Among the many arginines of this binding site, one acidic side chain stands out: an aspartate that offers a negative charge where most of its neighbors are positive. It belongs to a DUF3795 domain-containing protein from Eubacteriales, and the binder set against it was a nanobody. The structures and outcomes below were all computed; no binding was measured, so whether any of these designs really binds is unknown.

Target sequence: MEPVMIAPCGMNCELCVSRQREKKKCPGCRGGDGHKPAGCVNCVIRNCARLPGSGFCYDCGQYCARIKSLDKRYRTSYGMSMLDNLEDLRTLGMEAFLRREEKRWTCPHCGAMLCVHRDKCPSCGVKWR

Starting nanobody: QVQLQESGGGLVQPGGSLRLSCTASESISGIYSKGWYRQISGKERELVARIYEGRPFEDYSDSVKGRFTITRDNTKNTVYLQMNSLKRGDTAVYYCNARFYESGDGVHIWGQGTQVTVSS

Predicted starting complex, target first:
Amino acid sequence: MEPVMIAPCGMNCELCVSRQREKKKCPGCRGGDGHKPAGCVNCVIRNCARLPGSGFCYDCGQYCARIKSLDKRYRTSYGMSMLDNLEDLRTLGMEAFLRREEKRWTCPHCGAMLCVHRDKCPSCGVKWR
Amino acid sequence: QVQLQESGGGLVQPGGSLRLSCTASESISGIYSKGWYRQISGKERELVARIYEGRPFEDYSDSVKGRFTITRDNTKNTVYLQMNSLKRGDTAVYYCNARFYESGDGVHIWGQGTQVTVSS
Repeated sequence: MEPVMIAPCGMNCELCVSRQREKKKCPGCRGGDGHKPAGCVNCVIRNCARLPGSGFCYDCGQYCARIKSLDKRYRTSYGMSMLDNLEDLRTLGMEAFLRREEKRWTCPHCGAMLCVHRDKCPSCGVKWR
Repeated sequence: QVQLQESGGGLVQPGGSLRLSCTASESISGIYSKGWYRQISGKERELVARIYEGRPFEDYSDSVKGRFTITRDNTKNTVYLQMNSLKRGDTAVYYCNARFYESGDGVHIWGQGTQVTVSS
């Protein structure tokens, strides 16, 4: 997993269904707009003028209503917290965070990468959440 | 309103062990995560260990990995932190924590804290 694939909001874009599809793979939030879902092209967090180009929402000093709303949506829909990712990244550093992400998101049955948007391994179909 | 109560803190020698307990005032539905944070004097509160409801993930800070173990007993509304091979750098106030799926802004519920002191 590469640092550039971690979005300003804390999303790990390697786990996204739009990244994992066979054709027209999303380049990640920090990449160009080609092959991004329209919601990602227009995302107010990705396009936030207060963040440096390589920055994260934890650089802003406090979490705003927009990141808190995204966090709630991902917790309730997919069981993943943007705020947890942001705080863990800030405290662990990028290298340690990515090592945890690689271990956490590996299917224990077949070793394929899991998808945050799905409750079953894309390769072997074992339910992981 | 749900309240969290920590116990099991105290004074221990380097290399020793302690087991912290955190009991909720009532059975809690809709829990996203629960775990332990600590505040070392003069520093911000940091994650120690965290587990998730309905998912197989366990998180440990690098400084405690291999020495501390988080477990739970849902029949007692209790989560535990087994702390082995304690070091002077583990001296802190330890806080129990919970987060809900439905909490609006990702609100944490915190216990009052229990002091752990590692000293010879």

Both chains are numbered sequentially, so nanobody positions may differ from the usual antibody schemes. The aspartate is Asp84 of the target. Around it lie the target's Arg75, Arg100 and Arg104, with Gly79 to Ser81 in a loop on one side and Trp105 and Trp128 on another. In the starting model, the nanobody's Arg50 and Arg99 formed salt bridges with Asp84, its Tyr32 covered the loop, and its Phe57 lay against Arg104 and the two tryptophans.

## Mutant 1: Y32W

Y32W was evaluated for its effect on binding to the target, and the predicted call was favorable. In the template, the nanobody's CDR1 residue Tyr32 lay on the target's Arg75, Gly79, Met80 and Ser81, and its side chain hydrogen-bonded to the backbone of Ser81. Trp32 kept the packing, extended it to Asp84, and exchanged the old hydrogen bond for one to Asp84. The larger aromatic surface probably helped, although the whole pose shifted and Arg50 lost its salt bridge with Asp84. The mutation was carried into the template.

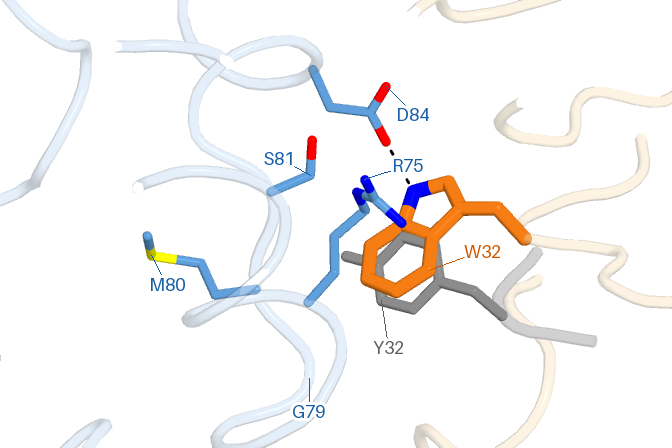
Y32W, with the old side chain in gray, the new one in orange and the target's Arg75, Gly79, Met80, Ser81 and Asp84 in blue. Here and below, any dashes link polar atoms that lie close in one sampled model; the text counts only contacts that most of the models share.

## Mutant 2: S103D

With S103D in place, the nanobody was predicted to match the template. Ser103, in CDR3, had no lasting contact with the target. Asp103 came only marginally near the target's Lys68. The charges were complementary, but the contact was probably too slight to matter. The template stayed unchanged.

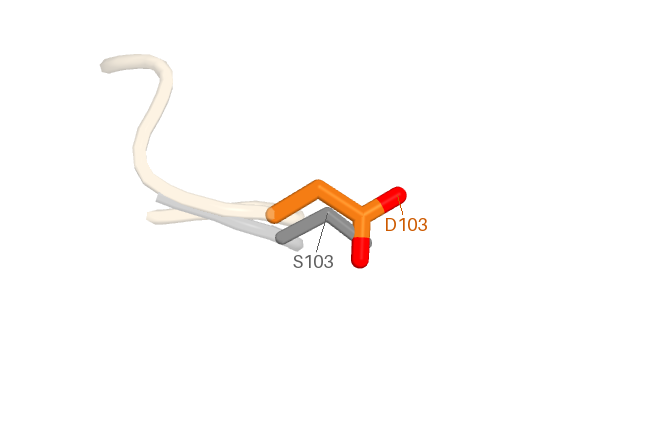
S103D in CDR3, with no target residue close enough to be drawn.

## Mutant 3: R55T + F57V + S103M

Predicted effect on affinity, R55T + F57V + S103M: strongly detrimental. In the template, the side chain of Arg55 hydrogen-bonded to the backbone of the target's Gly79, and Phe57 packed against Arg104, Trp105 and Trp128. Ser103 was uninvolved. The mutant adopted a different pose, in which Thr55 only grazed Leu92, Val57 rested on Thr91, and Met103 packed on Pro108 and Trp128. Loss of the broad aromatic contact at position 57 is a plausible contributor, but the three mutations came together and cannot be separated. None was kept.

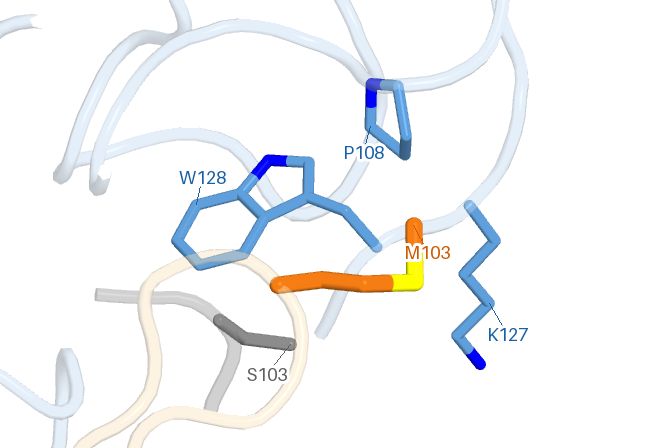
S103M, with the old binder laid onto the new pose and the target's Pro108, Lys127 and Trp128 shown.

## Mutant 4: P56L + F57W + D105S

P56L + F57W + D105S was evaluated for its effect on binding to the target, and the predicted call was strongly unfavorable. In the template, Pro56 packed on the target's Trp128, Phe57 covered Arg104, Trp105 and Trp128, and Asp105 formed a salt bridge with Lys68. The model of the mutant was too uncertain for its new contacts to be read. Serine carries no charge to pair with Lys68, which may have contributed, but the share of each mutation remains unknown. The template was retained.

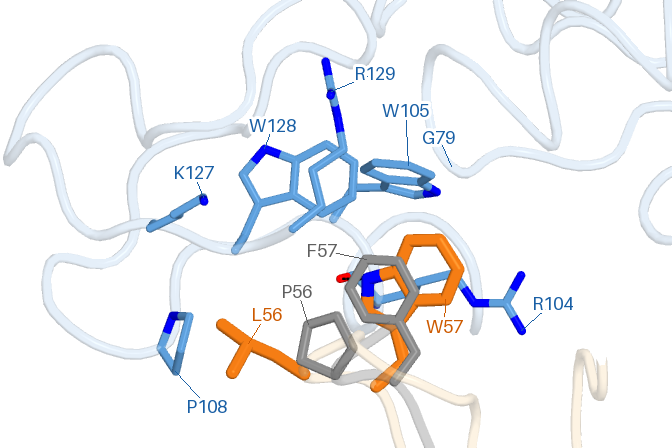
P56L and F57W beside the target's Gly79, Arg104, Trp105, Pro108, Lys127, Trp128 and Arg129.

## Mutant 5: S103E

With S103E in place, the nanobody was predicted to perform on a par with the template. Neither Ser103 nor Glu103 held a stable contact with the target. As with aspartate at this position, an added negative charge probably counted for little without a firm partner. The template did not change.

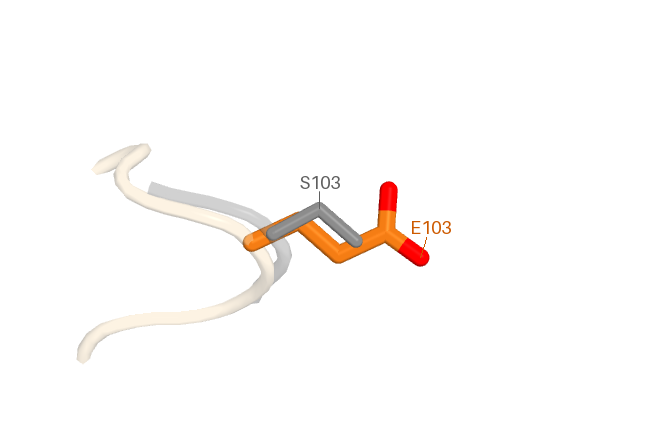
S103E in CDR3, with no target residue close enough to be drawn.

## Mutant 6: R50E + Y52S

Predicted effect on affinity, R50E + Y52S: strongly detrimental. In the template, the nanobody's Arg50 formed a salt bridge with the target's Asp88, despite lying near the like-charged Arg100 and Arg104. Tyr52 packed on Arg104 and hydrogen-bonded to it. No reliable arrangement emerged for the mutant. Glutamate would place a negative charge near Asp88, a likely source of repulsion, but the loss of Tyr52 could also have contributed. Both mutations were dropped.

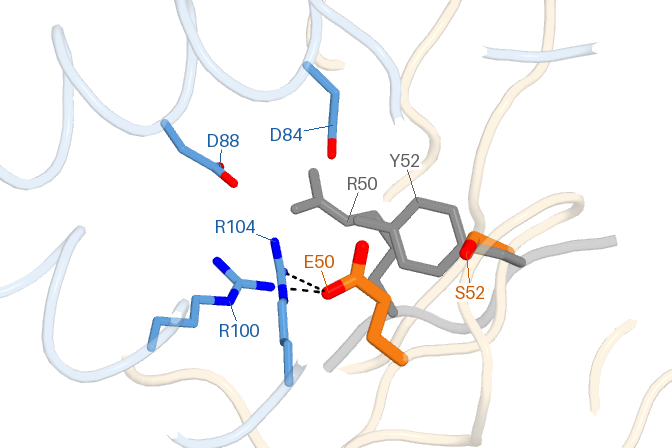
R50E and Y52S beside the target's Asp84, Asp88, Arg100 and Arg104.

## Mutant 7: Y52W + F57L

Y52W + F57L was evaluated for its effect on binding to the target, and the predicted call was strongly unfavorable. The template's Tyr52 packed on and hydrogen-bonded to the target's Arg104, while Phe57 lay across Arg104, Trp105 and Trp128. The mutant's interface could not be modelled with confidence. Leucine is greasy but not aromatic, so it may have been a poor substitute at position 57. This pair alone could not show whether Trp52 helped or hurt. The template stood.

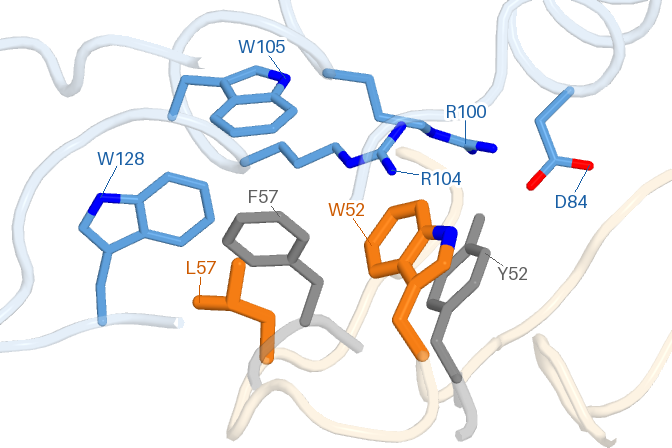
Y52W and F57L beside the target's Asp84, Arg100, Arg104, Trp105 and Trp128.

## Mutant 8: R55Q + Y101K

With R55Q + Y101K in place, the nanobody was predicted to outperform the template. Arg55 had packed on the target's Gly79 and hydrogen-bonded to its backbone; Gln55 kept only the packing. Tyr101 had packed on Arg75 and Leu83 and hydrogen-bonded to Ser81 and Asp84. Lys101 packed on Arg75 and Thr76, and its backbone hydrogen-bonded to Arg75. The pose shifted, and salt bridges appeared from Glu44 to Arg90, Arg50 to Asp84, and Arg99 to Asp71, the nanobody residue named first in each case. These charge pairs may have outweighed the lost contacts, including those of Tyr52 with Arg104. Neither mutation can be credited alone, and both entered the template.

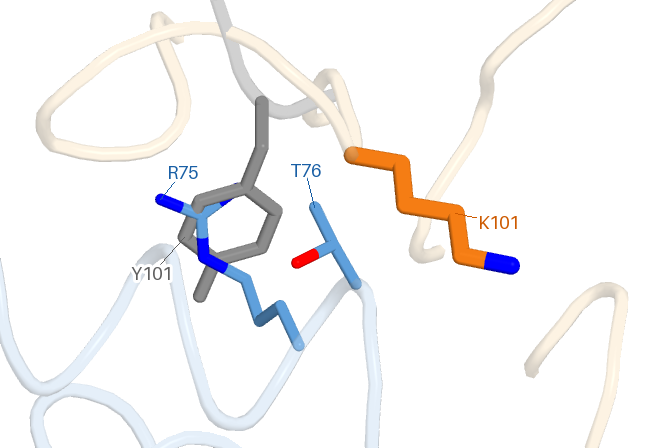
Y101K, with the old binder laid onto the new pose and the target's Arg75 and Thr76 shown.

## Mutant 9: G104E

Predicted effect on affinity, G104E: none expected. The backbone of the nanobody's Gly104 had hydrogen-bonded to the target's Arg75. With Glu104 that bond was gone, and the new side chain made only marginal contact with Lys72. Elsewhere, Pro56 gained packing on Trp128. The small gains and losses probably offset one another. The mutation was not carried forward.

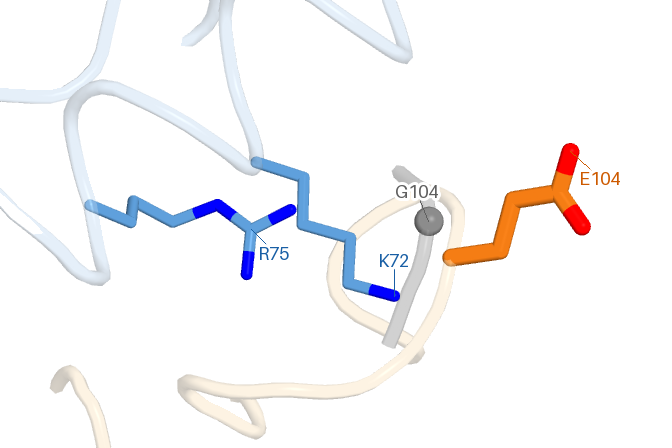
G104E beside the target's Lys72 and Arg75.

## Mutant 10: G104Y

G104Y was evaluated for its effect on binding to the target, and the predicted call was neutral. The same backbone hydrogen bond from Gly104 to Arg75 was lost. In exchange, the side chain of Tyr104 hydrogen-bonded to the backbone of the target's Ala65 and packed on Lys68. The new contacts probably did no more than repay the lost one. Gly104 remained in the template.

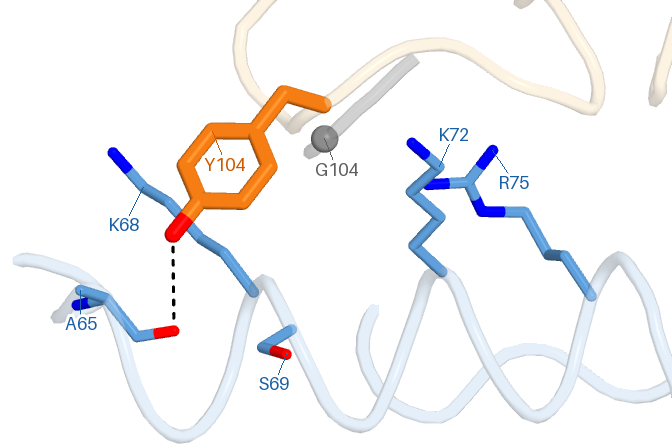
G104Y beside the target's Ala65, Lys68, Ser69, Lys72 and Arg75.

## Mutant 11: P56D

With P56D in place, the nanobody was predicted to surpass the template. Pro56 had only brushed the target's Trp128, and Asp56 made similarly faint contact with Pro108 and Trp128. The larger changes lay nearby. Tyr52 regained packing on Arg104, and Gln55 gained hydrogen bonds to Arg104 and to the backbone of Gly79. Against that, Phe57 lost its packing on Trp105 and Trp128, and Asp59 lost a salt bridge with Arg104. The direct contacts of Asp56 do not explain the gain. The mutation was added to the template.

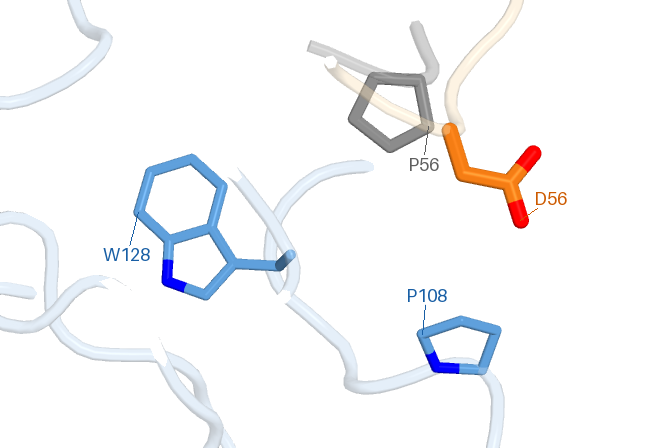
P56D beside the target's Pro108 and Trp128.

## Mutant 12: W32Y

Predicted effect on affinity, W32Y: detrimental. Trp32 had packed on the target's Arg75, Gly79, Met80 and Ser81 and hydrogen-bonded to Asp84. Tyr32 lost the packing on Met80 and the bond to Asp84, though its side chain hydrogen-bonded to the backbone of Gly79 and Ser81. The smaller aromatic surface probably suited the site less well, in keeping with the first mutant. Trp32 stayed in the template.

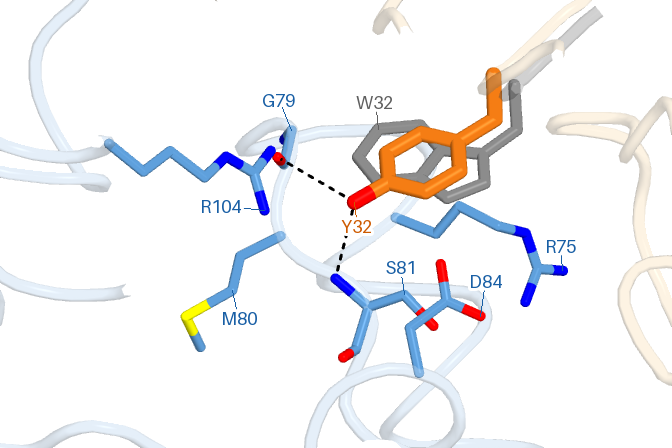
W32Y beside the target's Arg75, Gly79, Met80, Ser81, Asp84 and Arg104.

## Mutant 13: F57G

F57G was evaluated for its effect on binding to the target, and the predicted call was strongly unfavorable. In the template, Phe57 packed on the target's Arg100 and Arg104. Glycine has no side chain with which to replace that contact, the likely reason for the loss, and no trustworthy pose was obtained. Because this mutation was tested alone, the result can be assigned to position 57. Phe57 was retained.

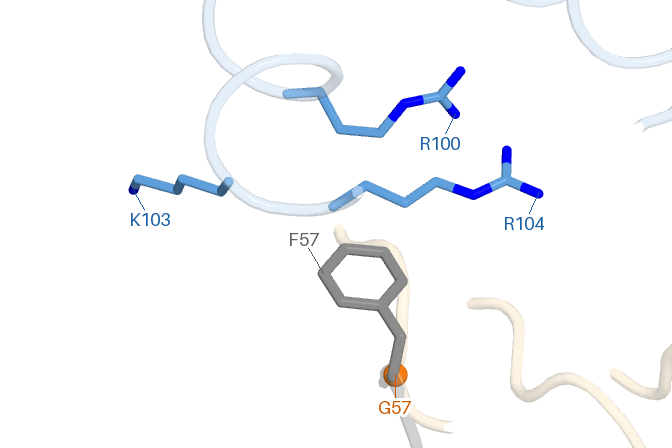
F57G beside the target's Arg100, Lys103 and Arg104.

## Mutant 14: Y52W + S103D + G104E

With Y52W + S103D + G104E in place, the nanobody was predicted to improve on the template. Tyr52 had packed on the target's Arg104; Trp52 packed on both Arg100 and Arg104 and hydrogen-bonded to Asp84. Residue 103 kept its backbone hydrogen bond to Arg75. Gly104 had made only faint contacts, whereas Glu104 packed on Lys72 and formed a salt bridge with it, as did the neighboring Glu102. Wider aromatic contact and added charge pairing may both have helped, but the individual contributions were not isolated. All three mutations joined the template.

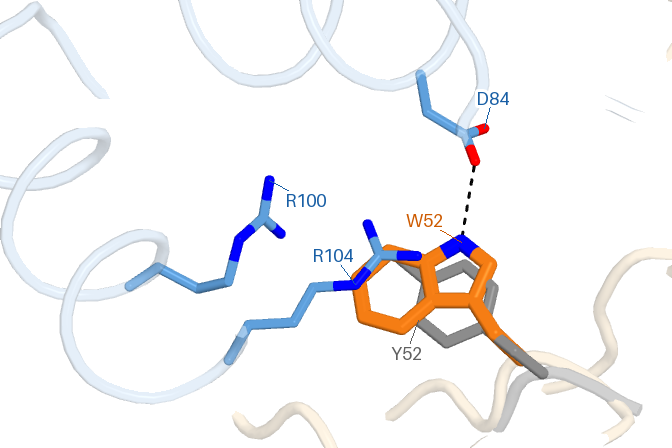
Y52W beside the target's Asp84, Arg100 and Arg104.

## Mutant 15: G54P

Predicted effect on affinity, G54P: none expected. Gly54 and Pro54 alike made only glancing contact with the target's Trp128 and Arg129. Gln55 gained packing on Trp105, while Phe57 lost its packing on Arg100. These modest changes probably balanced. Gly54 was kept.

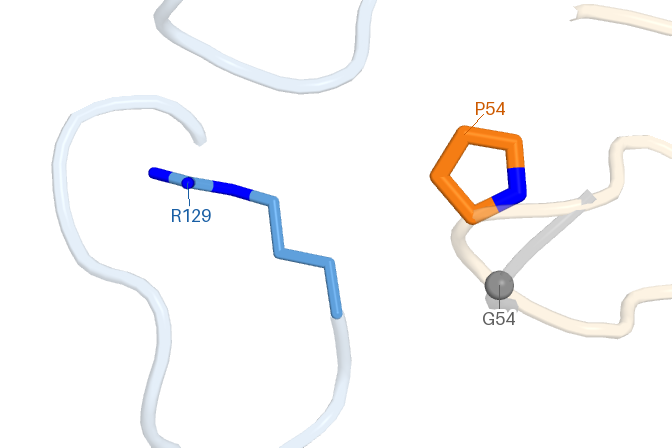
G54P beside the target's Arg129.

## The final design

The best design was therefore the one that emerged from Y52W + S103D + G104E, and it was predicted to be far better than the starting nanobody. It also carried Y32W, R55Q, P56D and Y101K.

Final nanobody: QVQLQESGGGLVQPGGSLRLSCTASESISGIWSKGWYRQISGKERELVARIWEGQDFEDYSDSVKGRFTITRDNTKNTVYLQMNSLKRGDTAVYYCNARFKEDEDGVHIWGQGTQVTVSS

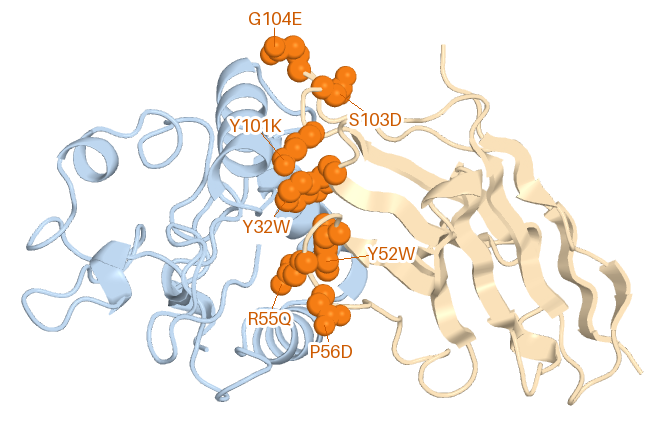
The whole final complex, with the target in pale blue, the binder in pale orange and the side chains that differ from the start as orange spheres.

## What this target wants from a binder

The predictions favored broad aromatic side chains at three nanobody positions. At position 32, tryptophan surpassed tyrosine in both directions of exchange, covering the loop from Gly79 to Ser81 and reaching Asp84. At position 57, phenylalanine lay against the target's arginines. Valine, tryptophan, leucine and glycine all accompanied large losses, though only glycine was tested alone. At position 52, tryptophan belonged to the best design, but its own effect was never isolated.

Charge needed to be matched to its surroundings. Arg50 and Arg99 paired with the acidic Asp84, and Arg50 also with Asp88; an acid at position 50 looked unwise, although it was tested only alongside Y52S. Near Lys68 and Lys72, acidic residues at 102, 104 and 105 found partners. Single changes at 103 and 104 were neutral, however, so those positions seemed tolerant rather than decisive.

Asp56 was favored without a clear cause in its contacts, and Gln55 with Lys101 was favored only as a pair. On this evidence, the predictions favor keeping Phe57 and Trp32, placing basic side chains toward the target's aspartates and acidic ones toward its lysines, and avoiding the loss of aromatic surface over Arg100 and Arg104.